# A nanobody against a STAS domain

Our target is the sulfate transporter/antisigma-factor antagonist STAS protein from Planctomycetaceae, possibly a single domain of it, and our binder is a nanobody.

Target sequence: MIQTSYETEVEADTIVVGFREISRFYCDGLGQELQAELEREEFARCKHILVDCEQLHYANSQFVEVLLRLSRLCEEKEGRFALCCLQDFLQQVFQVTRLESRWPVYASRDAALTELNGS

Starting nanobody: QVQLQESGGGLVQAGGSLRLSCAASGTTLSDYGNGWYRQAPGKEREFVATIITSELINYADSVKGRFTISRDNAKNTVYLQMNSLKPEDTAVYYCAVINFGPGRLPYWGQGTQVTVSS

Here is the predicted structure of the unmutated complex.
Amino acid sequence: MIQTSYETEVEADTIVVGFREISRFYCDGLGQELQAELEREEFARCKHILVDCEQLHYANSQFVEVLLRLSRLCEEKEGRFALCCLQDFLQQVFQVTRLESRWPVYASRDAALTELNGS
Amino acid sequence: QVQLQESGGGLVQAGGSLRLSCAASGTTLSDYGNGWYRQAPGKEREFVATIITSELINYADSVKGRFTISRDNAKNTVYLQMNSLKPEDTAVYYCAVINFGPGRLPYWGQGTQVTVSS
């Protein structure tokens, strides 16, 4: 599977997942691949996941399925799942579908990390 | 052209049930978010329920446990099963298709009236 679809990094107790700018998600297996990546030993101590959407200029229902999978992984670790830096179109989608009531959304990466790592 | 045909509204006594249907043409519902919204006279349109996938469904607190949203992809139709209806559920109910692309507005149905008498 091509690894150029996303990047991961660790900030204290949080795994930050950033998606590269793409016109559509590679829907087959992306959620499974990302979950397998995040279950590796280098992430074992981290229980929180932050999805940084700064570079995400397009999404579809498959993107939301990936978010659900990541949120469930956080639940298994008793950690927290959040997003940050939503582009305007995605903010509107979250508002209309009430996804913002399911997952916290922060305006900046720094604000999200402060909240996730400060509890 | 995207067309949304709502049906199933009507008059029902408190405690009763109704099932709303929204059949879509010109689009494939499973590619989008789908939802039901309602508007009572003199009030703003309010969220009732959404379905994005069979595992990602959200409800307004006021309808949880009483209403169920579902989708039949083969019939390209989204449903709202409304049980234990209360007079406060009286409203025009609108079906919506919610796009994920930039600059795209939701498609709205024409609405179907639900009236719950006490």

Numbering runs sequentially along each chain, not by an antibody scheme. All structures and effects here are computed, and none has been confirmed by experiment.

The starting design sits against a largely helical face of the target. In CDR2, Ile52 rests on target Val64, Thr97 and Leu99, Leu56 lies against Val64, Leu68, Arg102 and Trp103, and Glu55 forms a salt bridge with Arg72. In CDR3, Phe100 covers target Ala59, Asn60, Ser61, Val64 and Val93. The nanobody's Tyr37, Thr50 and Asn58 hydrogen-bond to the target backbone at Val96 and Thr97.

We compare each variant with the baseline, the best design so far.

## CDR2 and the surface from Val64 to Arg102

We begin with I52L in CDR2, and predicted affinity decreases. Ile52 fits against target Val64, Thr97 and Leu99, but the leucine variant has no reliable pose. Leucine is equally large and nonpolar but branches farther from the backbone, so shape probably matters here.

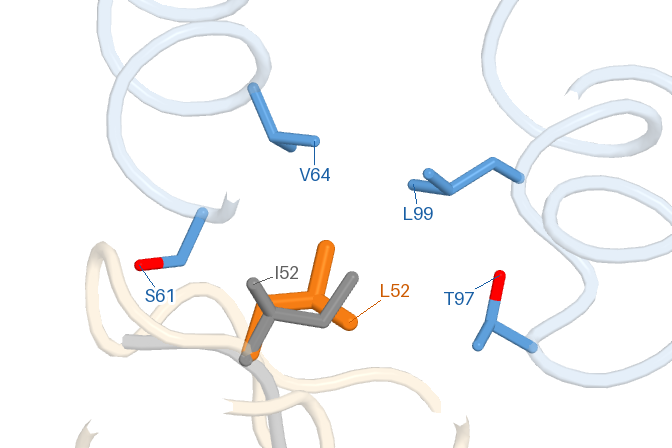
I52L laid onto the earlier pose near target Ser61, Val64, Thr97 and Leu99, with the old side chain gray, the new one orange and target residues blue. Throughout, dashed lines are the polar contacts of just the one model drawn; the description keeps to bonds found in a majority of the models.

Pairing E55D with N58S, both in CDR2, leaves predicted affinity about level. The shorter Asp55 keeps the salt bridge to target Arg72 but gives up Leu68. Ser58 loses asparagine's hydrogen bonds to the target's Thr97 backbone and Arg102, which suggests that these bonds are dispensable. The baseline stands.

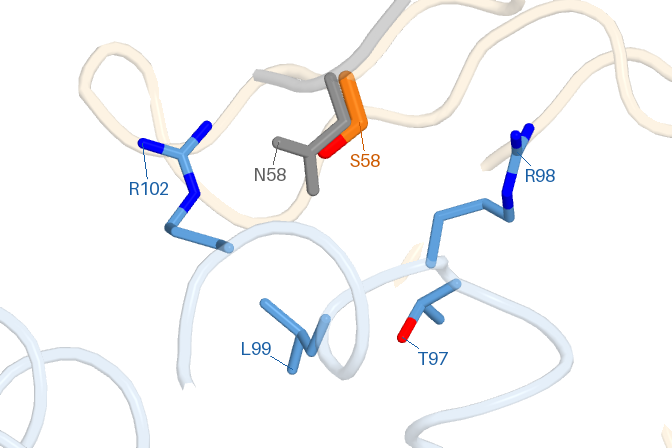
N58S beside target Thr97, Arg98, Leu99 and Arg102.

## CDR1, CDR3 and the surface from Ala59 to Val96

D31K, in CDR1, is computed to be neutral. Asp31 only grazes target Ser61, while Lys31 hydrogen-bonds to it through its backbone. Reversing the charge matters little, presumably because the side chain is hardly involved. We keep aspartate.

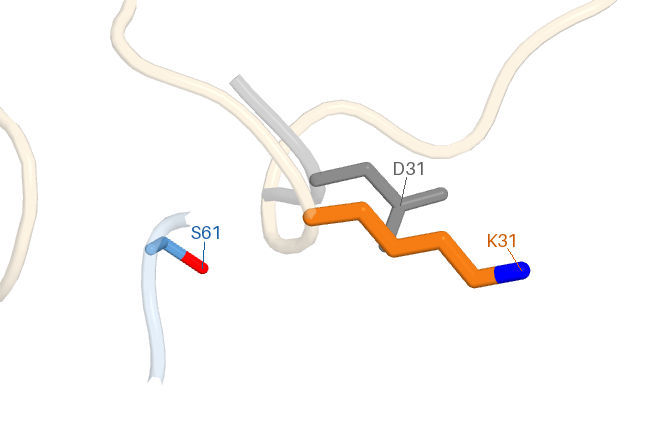
D31K beside target Ser61.

With F100V in CDR3, we get a poorer predicted binder. The phenylalanine ring spans target Ala59, Asn60, Ser61, Val64 and Val93, and with valine no dependable pose emerges. The smaller side chain likely cannot cover so broad a patch.

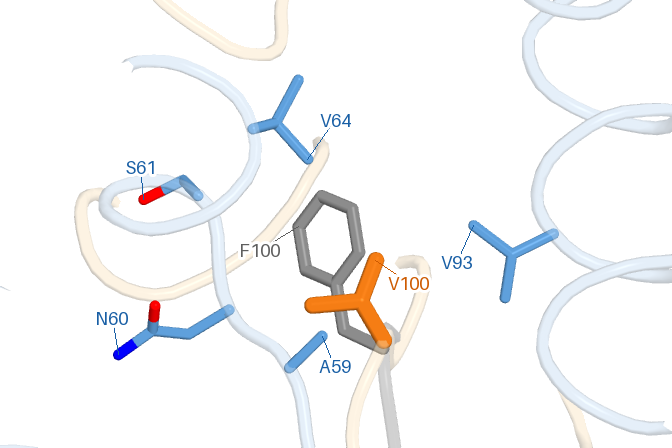
F100V with target Ala59, Asn60, Ser61, Val64 and Val93.

Farther along CDR3 comes P106F, and predicted affinity increases greatly. Proline makes no consistent contact, whereas Phe106 settles on target Val96 and the neighboring Leu105 joins it there. Meanwhile, the nanobody's Tyr37, Thr50 and Ile57 lose their hydrogen bonds to the target.

Burying the nonpolar valine apparently outweighs those bonds, and removing proline may also free the loop to adjust. P106F enters the baseline.

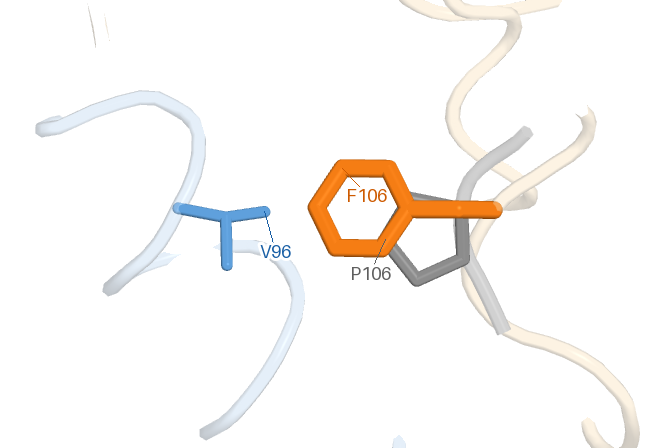
P106F beside target Val96.

## CDR2 around Thr97 and Leu99

T50V, at the base of CDR2, makes no real difference to predicted affinity. Thr50 now only brushes target Val96 and Thr97. Valine, similar in shape but lacking the hydroxyl, packs against Thr97, and the nanobody's Tyr37 regains its bond to the Val96 backbone. Either side chain seems acceptable, and threonine stays.

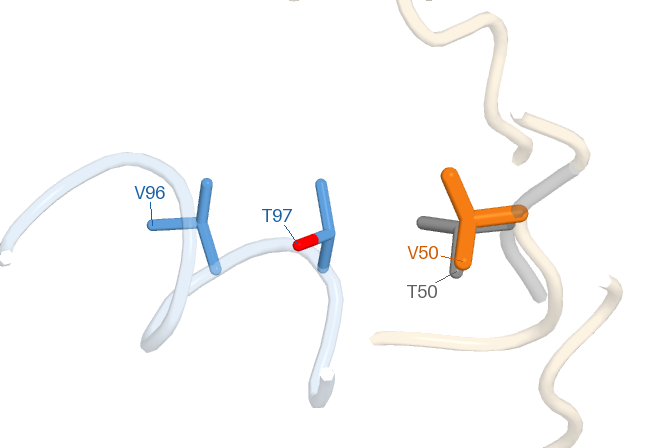
T50V beside target Val96 and Thr97.

Combining I52T and L56N in CDR2 is computed to be strongly unfavorable. In the baseline, Ile52 contacts target Val64, Thr97 and Leu99, and Leu56 contacts Leu99 and Arg102. The variant has no trustworthy pose. Polar groups plausibly suit this largely nonpolar surface badly, although we cannot divide the loss between the substitutions.

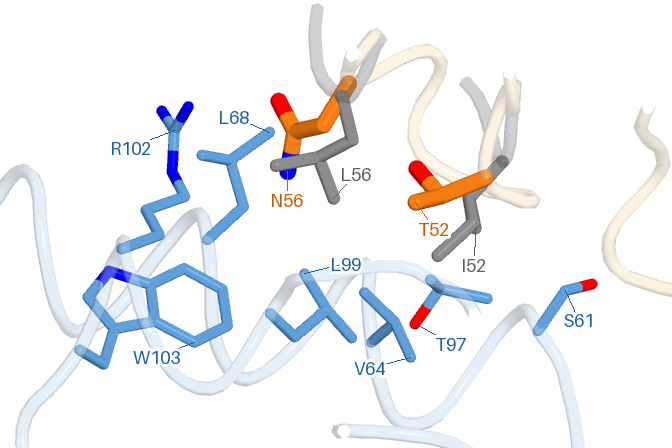
L56N and I52T laid onto the earlier pose, with target Ser61, Val64, Leu68, Thr97, Leu99, Arg102 and Trp103.

## CDR3 and its neighbors, from Ala59 to Arg98

Predicted affinity decreases with L105F in CDR3. Both leucine and phenylalanine lie against target Gln92, Val93 and Val96, and the nanobody's Tyr37 and Thr50 even recover their hydrogen bonds. The contacts do not explain the loss, though a rigid ring may fit the helix less comfortably.

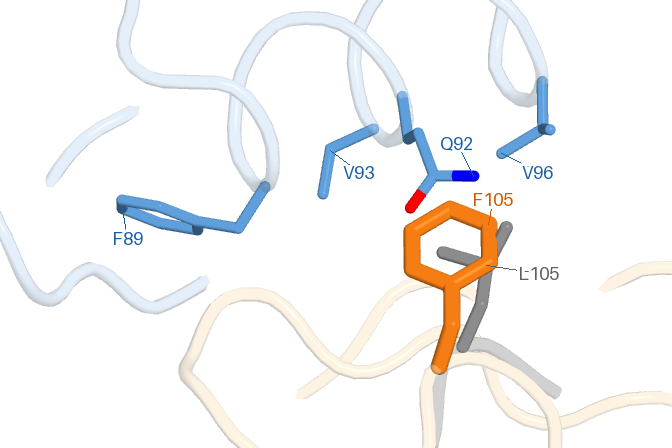
L105F with target Phe89, Gln92, Val93 and Val96.

F100V, now on the baseline carrying Phe106, gives a much poorer predicted binder. This time we have a pose to inspect. Val100 keeps target Asn60 and Val93 and adds packing and a backbone hydrogen bond with Ala59, but it loses Ser61 and Val64. Hydrogen bonds from the nanobody's Tyr37 and Thr50 return without rescuing it, so the ring's reach appears to be what counts.

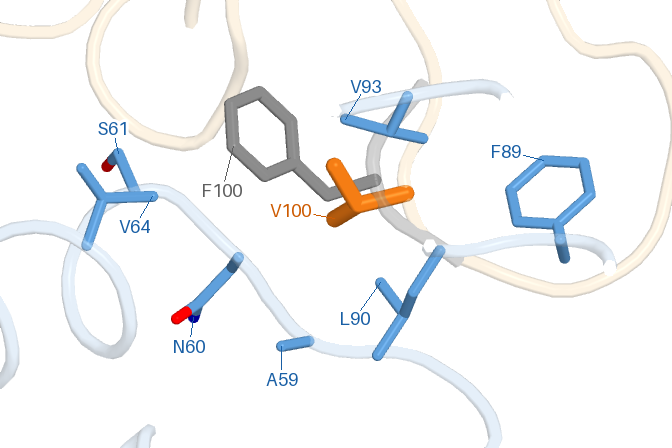
F100V with target Ala59, Asn60, Ser61, Val64, Phe89, Leu90 and Val93.

The CDR3 substitution L105I is computed to be unfavorable. Isoleucine retains target Gln92 and Val93 but lets go of Val96, while the nanobody's Tyr37 and Gly101 gain hydrogen bonds. Taken with the phenylalanine result, this suggests that leucine's particular shape suits the site. Leu105 stays.

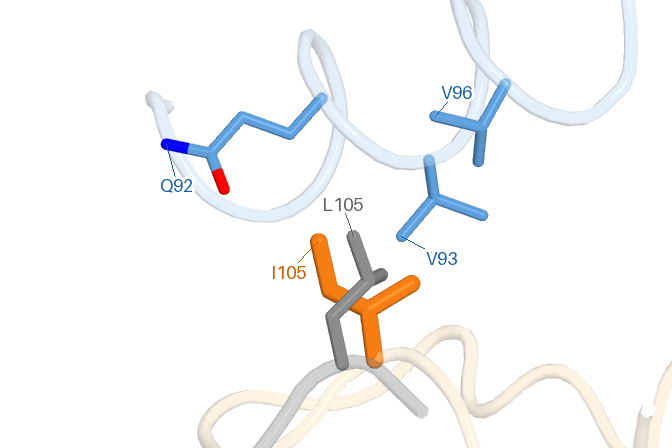
L105I beside target Gln92, Val93 and Val96.

In CDR1, D31N leaves predicted affinity essentially unchanged. Aspartate and asparagine make the same hydrogen bonds to target Ser61, using their own backbone. That fits the earlier indifference to charge here, and the baseline is unaltered.

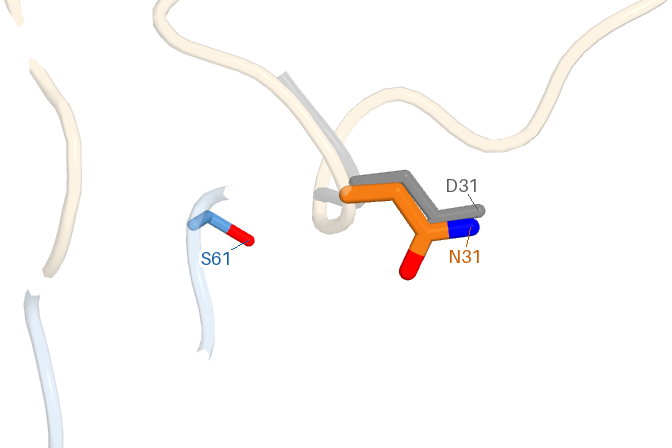
D31N beside target Ser61.

Next we combine N58Y in CDR2 with L105I in CDR3, and the result is a comparable predicted binder. The nanobody's Asn58 bonds to the target's Thr97 backbone and packs against Arg98, whereas tyrosine only skims Thr97, Leu99 and Arg102. Ile105 again loses Val96.

Since L105I alone lowers predicted affinity, N58Y may compensate, perhaps indirectly: the nanobody's Tyr32, Thr53 and Phe100 gain contacts with target Ser61, Val64 and Phe94, respectively. Neither substitution is retained.

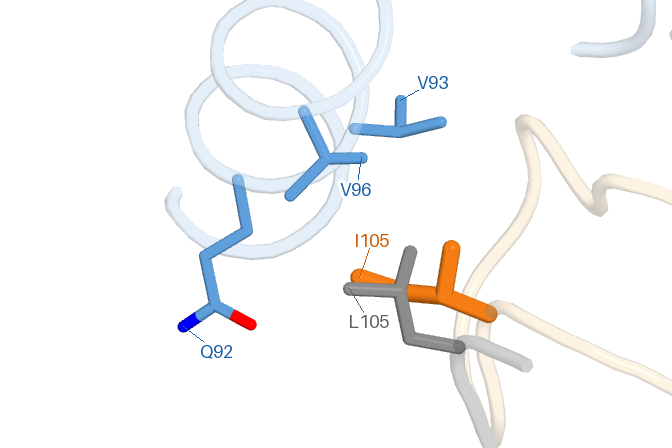
L105I in the paired variant, with target Gln92, Val93 and Val96.

## CDR2, CDR1 and the surface from Ser61 to Arg102

When we make L56W in CDR2, predicted affinity increases. Tryptophan keeps leucine's contacts with target Leu99 and Arg102, extends to Arg98 and hydrogen-bonds to the Thr97 backbone. Nearby, the nanobody's Ile52 picks up Ser61 and Glu55 leaves Leu68.

The indole offers both a broad face for leucine and arginine side chains and an NH for a backbone carbonyl, which probably explains the gain. L56W joins the baseline.

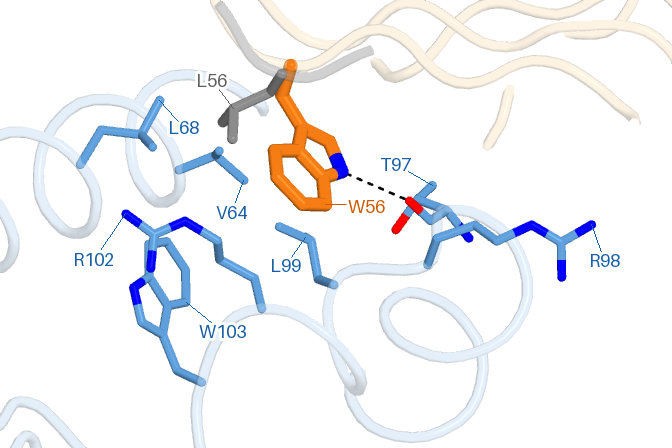
L56W with target Val64, Leu68, Thr97, Arg98, Leu99, Arg102 and Trp103.

I52N, in the same loop, yields a far poorer predicted binder. Ile52 now sits against target Ser61, Val64 and Thr97, and with asparagine the pose becomes uncertain. Burying an amide without good hydrogen-bond partners would be costly, which may be the problem.

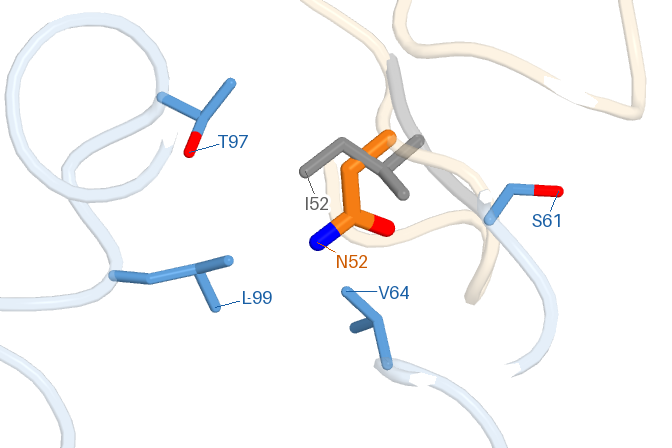
I52N laid onto the earlier pose, with target Ser61, Val64, Thr97 and Leu99.

At that position, I52Y is computed to be highly unfavorable. Once more, no reliable pose remains to show what replaces isoleucine's contacts. Tyrosine is probably too bulky for the space between target Val64 and Thr97.

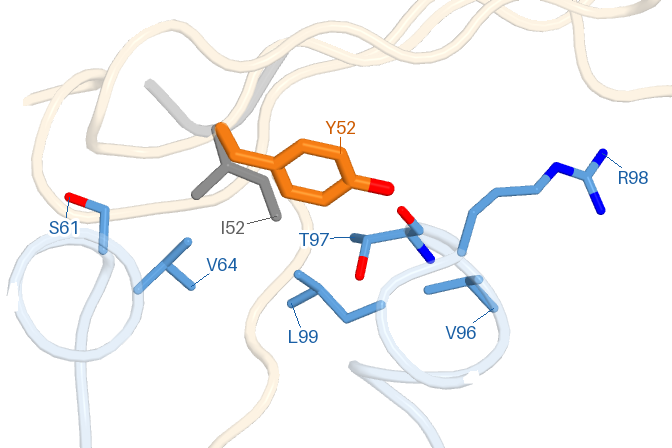
I52Y laid onto the earlier pose, with target Ser61, Val64, Val96, Thr97, Arg98 and Leu99.

Y32N in CDR1 together with I52V in CDR2 produces a better predicted binder. Asn32, like the tyrosine, has only marginal contact with target Ser61, and Val52 preserves isoleucine's packing on Ser61, Val64 and Thr97. These contacts do not explain the gain, and we cannot credit either substitution alone.

Valine does share isoleucine's nonpolar character and its branch next to the backbone, a combination that leucine, threonine, asparagine and tyrosine all lack. Both substitutions are carried forward.

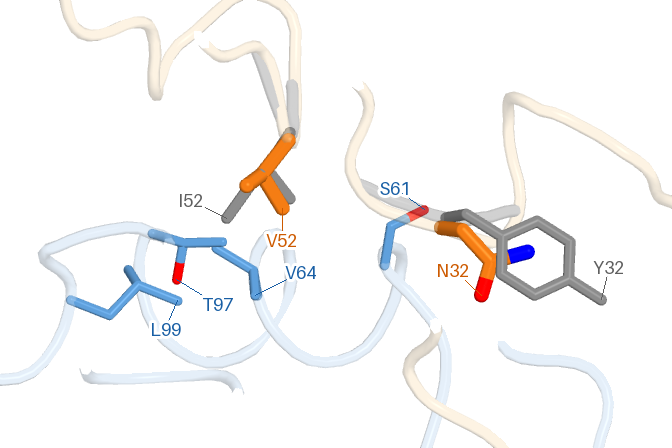
I52V and Y32N with target Ser61, Val64, Thr97 and Leu99.

## What this target asks of a binder

The best design carries Y32N, I52V, L56W and P106F. It has a confidently modelled interface and is a far better predicted binder than the starting nanobody.

Final nanobody: QVQLQESGGGLVQAGGSLRLSCAASGTTLSDNGNGWYRQAPGKEREFVATIVTSEWINYADSVKGRFTISRDNAKNTVYLQMNSLKPEDTAVYYCAVINFGPGRLFYWGQGTQVTVSS

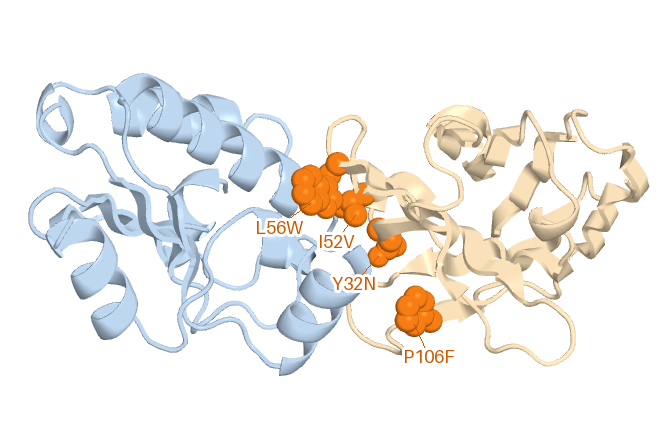
The final complex, with the target pale blue, the nanobody pale orange and side chains that differ from the start as orange spheres.

The predictions favor well-fitted nonpolar cover over the target's Val64, Val93, Val96, Thr97 and Leu99. In CDR3, that means phenylalanine at position 100 to reach from Ala59 to Val64 and Val93, leucine at 105 along Gln92, Val93 and Val96, and phenylalanine at 106 on Val96. In CDR2, it means a compact, beta-branched nonpolar residue at 52, valine or isoleucine, and tryptophan at 56 against Arg98, Leu99 and Arg102.

The polar contacts appear more forgiving. Nanobody positions 31, 50, 55 and 58 tolerate the alternatives tried, although 55 and 58 change only in pairs and the acid facing target Arg72 is never removed.

The predictions argue against shrinking Phe100, exchanging Leu105 alone for isoleucine or phenylalanine, and placing polar, bulky or differently branched residues at 52. On this surface, they repeatedly favor the fit of nonpolar side chains over extra hydrogen bonds.